Scientist: The target is antibiotic biosynthesis monooxygenase from Gammaproteobacteria: MLTIMATLKVKPEYLSEYLLLAKELTRETFGKRKGCLAYSFLQQRDNPTQFVLYEQWDSQDTLNHHIQWLIEKLGPAKPDGFLPQKLMDMYQDGHVNYYRVME

The starting nanobody, numbered sequentially rather than by an antibody scheme, is: QVQLVESGGGLVQPGGSLRLSCAASGFNIETYSMNWYRQVPGQGLEWVTSIALVNFIRYADSVKGRFTVSRDNPKSTVSLQMNSLKPEDTGVYYCMAYSELRRKDKHWGQGTQVTVSS

In silico complex, binder last:
């Protein structure tokens, strides 16, 4: 099981488009994509361009299929990247951390 | 200080194998996409493979099925196993680290020479 939190800062000029995309991705991923255990975009209450994407996947394989689906849906990633360039254009900054769920 | 140091290059006959290693220091490779590029004689810099964040792996079409990339985060190393080598694989192989979401500059190693010749 993979537990991931992406901290993401959206460029202000893309905020409206990003909000629509985040809702669409949530609808099409949580409860729909094989192996998806959690998938939530969280907007910081007092900083509207700051987000966390919380994800859980049952395996590396199901996460890899989801990344490929994102590329097919949103367009190509650079060879040395994993995110569609369309998404990268909306982000100002970000980072990803991996977690273990404590029992 | 960020450093990447490639090793394992050499002279090999067609059909042979080599294993390249990239030793990283000064940063946590777990949070980076790790990449291999090559400079082929008479051509520009060519992307070979990536092992990105979340272990998402991609290969250039010319090396699929022959090359395997992996990383060992505790040892801060990335490896490239190269099998069924061809003369066209001859070049200087560079390791490159990039944090896509942080939009930081790419960090390059100095390269290791691979020569595939009879």

Colleague: Every structure and outcome here is a prediction, not an experimental measurement.

Scientist: Quick sanity check on F56R in CDR2: gain, loss, or wash?

Colleague: A large predicted loss. The binder's F56 rests against target N64, I67, I71 and F82, a mostly nonpolar patch that probably suits a charged side chain poorly. Arginine yields no reliable pose, so the starting design stays.

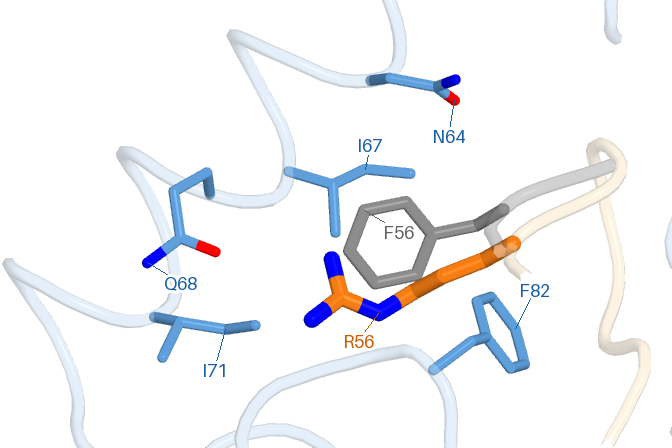
F56R beside target N64, I67, I71 and F82, with the old side chain gray, the new one orange and target residues blue. Dashes in these pictures mark polar contacts in a single prediction; the text counts only contacts that most of the models share.

Scientist: Does F56H strengthen binding?

Colleague: No, predicted binding gets far weaker. Again the binder cannot be placed with confidence. Histidine keeps a ring, but may be too small and polar to replace phenylalanine on that patch.

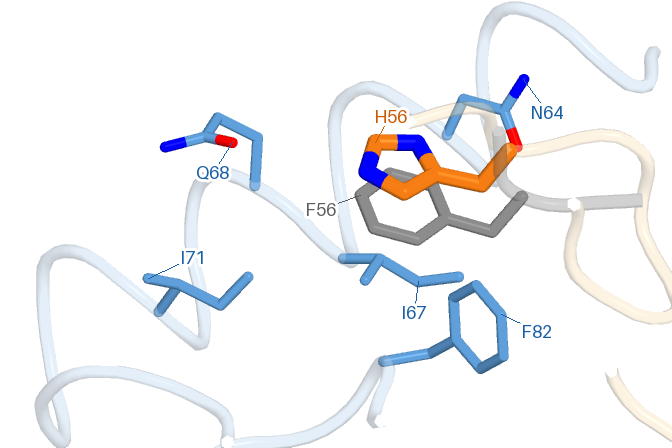
F56H beside target N64, I67, I71 and F82.

Scientist: Does T31Q/R58Q, in CDR1 and CDR2, bring stronger binding than the starting design?

Colleague: Yes, stronger binding is predicted, making this the best design so far. T31 only grazes target V96, whereas the longer Q31 lies against H95 and hydrogen-bonds to N97 and the V96 backbone. Q58 keeps arginine's hydrogen bonds to the backbone of target P79 and G81 but loses the one to K78. The added reach at 31 may help, though neither substitution can be credited alone.

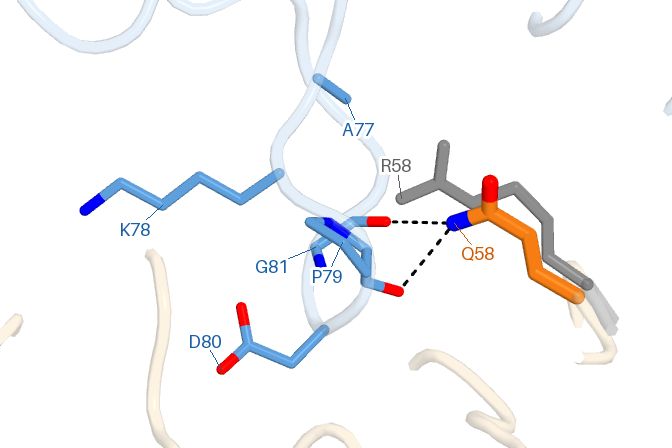
R58Q beside target K78, P79, D80 and G81.

Scientist: Is F56L/L101E, in CDR2 and CDR3, worth synthesizing for tighter binding?

Colleague: No, it is expected to bind far worse, and no dependable pose emerges. It removes the ring at 56 and puts a charge where the binder's L101 nestles among target L8, L83, M88, G94 and H95. Either change could be responsible.

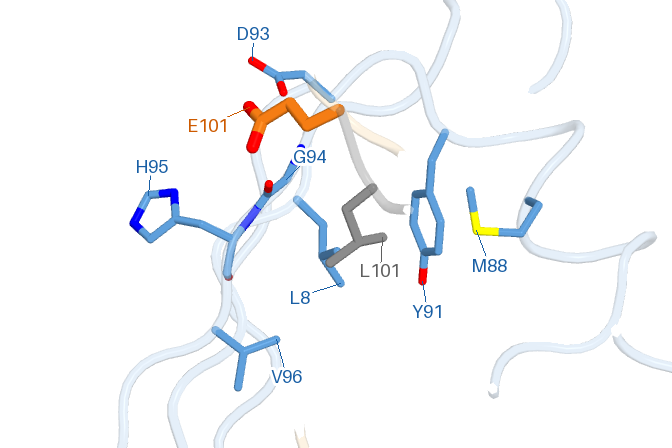
L101E laid onto the earlier design's pose, near target L8, M88, G94 and H95.

Scientist: What happens when the binder carries Q31Y?

Colleague: Predicted binding deteriorates sharply. Tyrosine only brushes target V96 and N97, giving up glutamine's hydrogen bonds and its contact with H95. This strand seems to suit a slender amide better than a bulky ring.

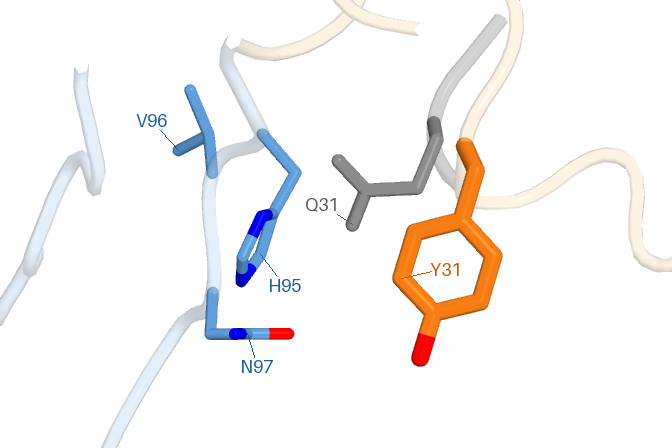
Q31Y beside target H95, V96 and N97.

Scientist: Assume V54F is introduced in CDR2. Is binding predicted to drop?

Colleague: Yes, it is. Both residues hydrogen-bond through their backbone to target Q60 and Y98 and touch F82. Phenylalanine adds packing against target I4, L63, I67, V96 and Y98, but CDR3 loses packing against target D80 and M88. The extra bulk may shift how the binder sits.

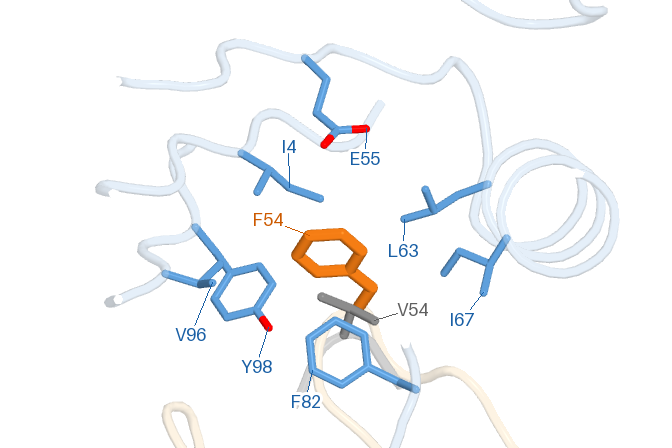
V54F among target I4, L63, I67, F82, V96 and Y98.

Scientist: Quick check on N35F in CDR1: gain, loss, or wash?

Colleague: A predicted wash, so N35 stays. Either side chain leans on target D80. The binder's K106 gains a salt bridge to D80, while its W47, S50 and Q58 lose contacts with target P79, and these effects may cancel.

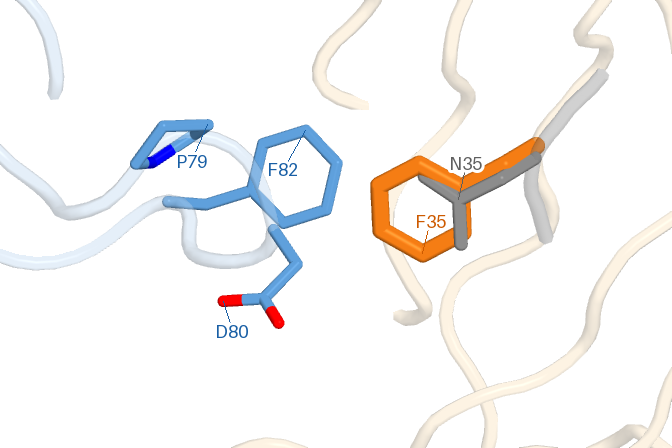
N35F beside target P79, D80 and F82.

Scientist: Does N55R in CDR2 strengthen binding?

Colleague: No, computed binding stays about the same, and N55 is retained. Both side chains merely skim target Q60, N64 and Y98, so the new charge probably has little to act on.

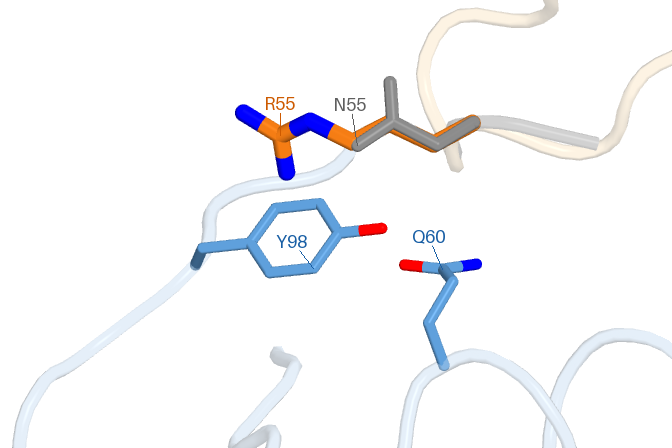
N55R near target Q60 and Y98.

Scientist: Does F56I bring stronger binding than the best design so far?

Colleague: No, modelled binding weakens greatly. Isoleucine still meets target I67 and F82 but misses N64 and I71, and the binder's Q58 loses its hydrogen bonds to target P79 and G81. Being hydrophobic is apparently not enough without the ring's breadth.

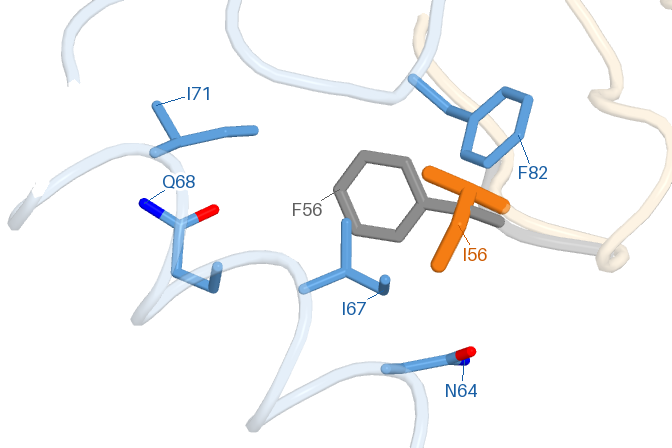
F56I beside target N64, I67, I71 and F82.

Scientist: Is the L53N/R103P candidate, changing CDR2 and CDR3, worth making for tighter binding?

Colleague: No, it is predicted to bind worse. The binder's L53 covers target F82 and V96, whereas N53 turns to target Y98 and hydrogen-bonds there. R103 hydrogen-bonds to the backbone of target M88 and Y91, while proline makes no lasting contact. Both losses could matter, and this candidate cannot separate them.

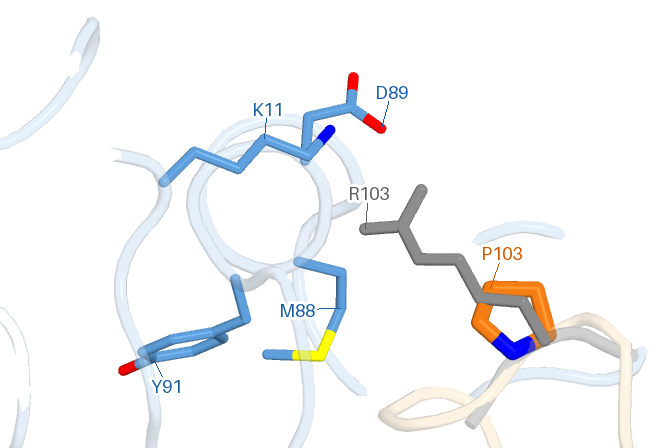
R103P near target K11, M88, D89 and Y91.

Scientist: What happens to binding with E100V in CDR3?

Colleague: It is predicted to improve, and V100 joins Q31 and Q58 in the best design so far. Valine keeps glutamate's packing against target G81 and M88, though the hydrogen bonds to the F82 and L83 backbone disappear. Holding a charge in such nonpolar surroundings may cost more than those bonds repay.

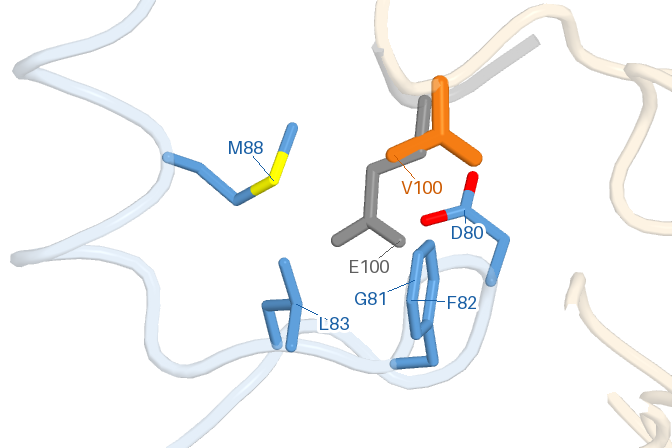
E100V beside target G81, F82, L83 and M88.

Scientist: Assume R103P is introduced by itself. Is binding predicted to drop?

Colleague: Yes, steeply. In the best design so far, R103 hydrogen-bonds to the target's M88 backbone and forms a salt bridge with D89, despite the positive K11 nearby. Proline does neither, and the binder's K106 also loses its salt bridge to target D80. Proline's rigidity may disturb CDR3 as well.

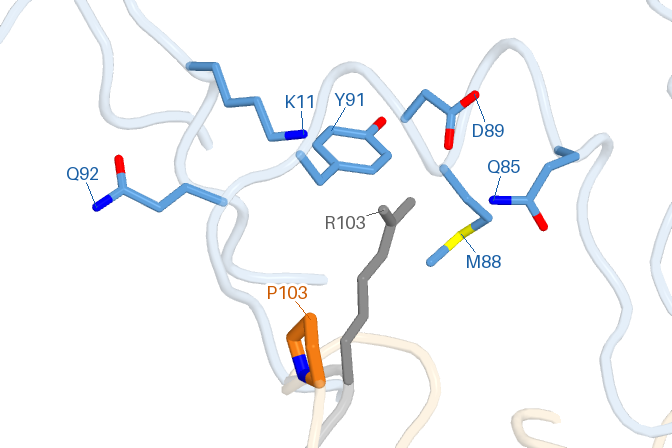
R103P near target K11, M88, D89 and Y91.

Scientist: And S50Y in CDR2: gain, loss, or wash?

Colleague: A predicted loss. Serine hydrogen-bonds to the backbone of target P79, while tyrosine spreads across P79 through F82 and bonds to the G81 backbone. However, the binder's L53, V54 and Q58 lose contacts with target V96, F82 and G81, respectively, suggesting that the ring crowds its neighbours.

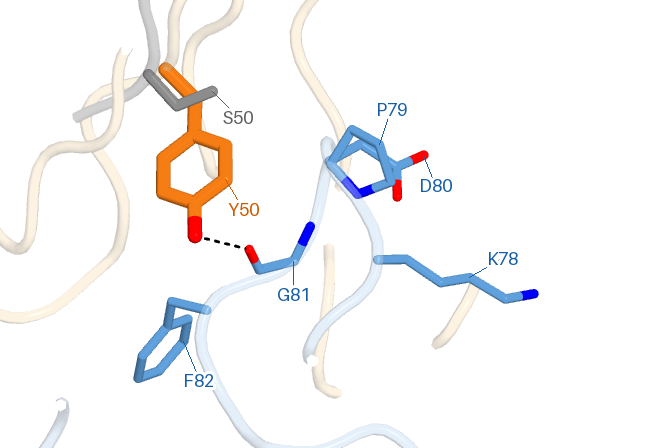
S50Y beside target P79, D80, G81 and F82.

Scientist: Does F56Y strengthen binding?

Colleague: No, predicted binding is about level, so F56 stays. Tyrosine keeps the contacts with target N64, I67 and F82, though not I71. The six-membered aromatic ring seems to be what counts, with the hydroxyl tolerated.

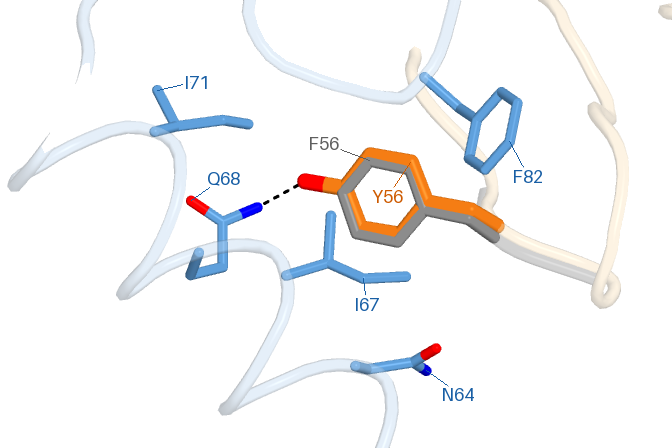
F56Y beside target N64, I67, I71 and F82.

Scientist: Does A52S in CDR2 give stronger binding than the best design so far?

Colleague: Yes, computed binding is stronger, and S52 is carried forward. Alanine and serine both sit against target F82, so the local contacts do not explain the gain. Elsewhere, the binder's V54, Q58 and L101 pick up target V96, K78 and F82, respectively, while other contacts fade, which may reflect a subtle repositioning.

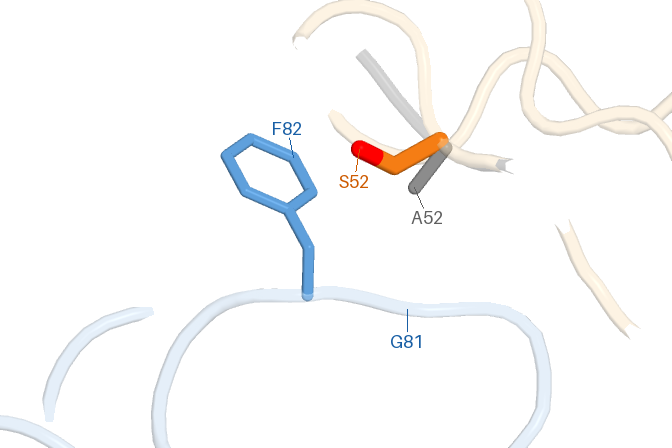
A52S beside target G81 and F82.

Scientist: Is S33D in CDR1 worth synthesizing if my goal is tighter binding?

Colleague: No, it is expected to bind worse. Serine hydrogen-bonds to the backbone of target D80. Aspartate loses that bond and lies against target F82, which the binder's V100 and L101 stop touching. A negative charge probably fits badly between an acidic residue and a nonpolar ring.

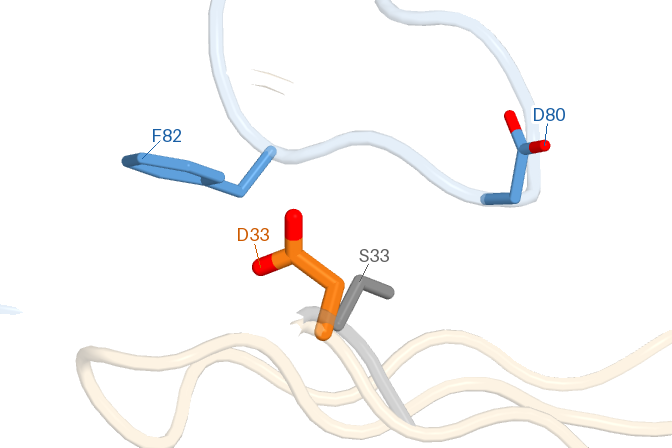
S33D beside target D80 and F82.

Scientist: What happens when the binder carries F56M?

Colleague: Modelled binding deteriorates badly. Of phenylalanine's target partners, N64, I67, I71 and F82, methionine keeps only I67. A flexible chain apparently cannot cover the patch as a flat ring does.

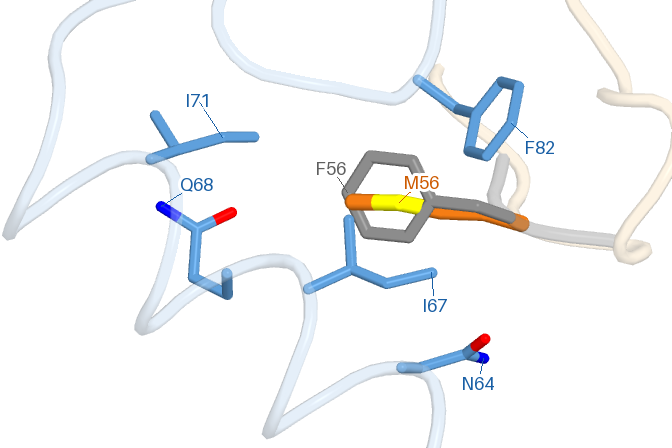
F56M beside target N64, I67, I71 and F82.

Scientist: Which design is best overall?

Colleague: The one carrying T31Q/A52S/R58Q/E100V. It is predicted to bind far better than the starting design, with a confidently modelled interface. Its sequence is: QVQLVESGGGLVQPGGSLRLSCAASGFNIEQYSMNWYRQVPGQGLEWVTSISLVNFIQYADSVKGRFTVSRDNPKSTVSLQMNSLKPEDTGVYYCMAYSVLRRKDKHWGQGTQVTVSS

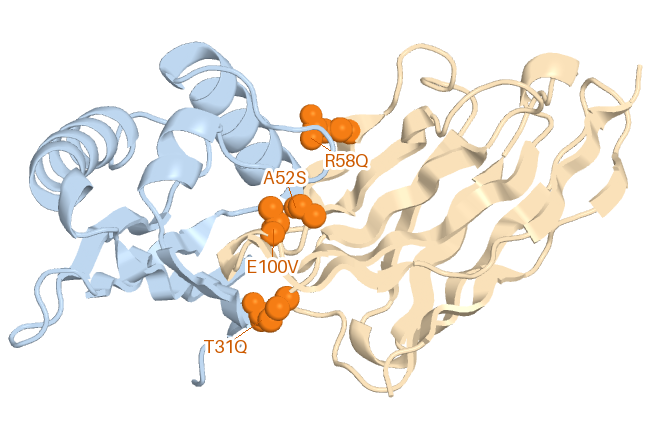
The whole final complex, with the target pale blue, the binder pale orange and side chains that differ from the start as orange spheres.

Scientist: So what does this target want from a binder?

Colleague: The predictions favor nonpolar packing around target F82, bordered by hydrogen bonds to the target's backbone. The clearest preference is a six-membered aromatic ring at binder position 56, between F82 and the helix bearing I67. Phenylalanine or tyrosine serves, while arginine, histidine, isoleucine and methionine fare far worse. The binder's L53, V54, V100 and L101 also surround F82, with valine preferred over phenylalanine at 54 and over glutamate at 100. The case for the two leucines is less certain, since neither is changed alone.

Around that core, the predictions favor glutamine at binder position 31, reaching the target strand from H95 to N97, and arginine over proline at 103, by target M88. Along the target loop from K78 to F82, they favor small serines at binder positions 33, 50 and 52, with Q58 supplying further hydrogen bonds. Binder positions 35 and 55 each tolerate the one substitution tried.

They argue against bulky rings at binder positions 31, 50 and 54, and against charge next to target F82 at positions 33, 56 and 100. A larger side chain can touch more of the target and still lower predicted binding, so judge it by what its neighbours lose as well.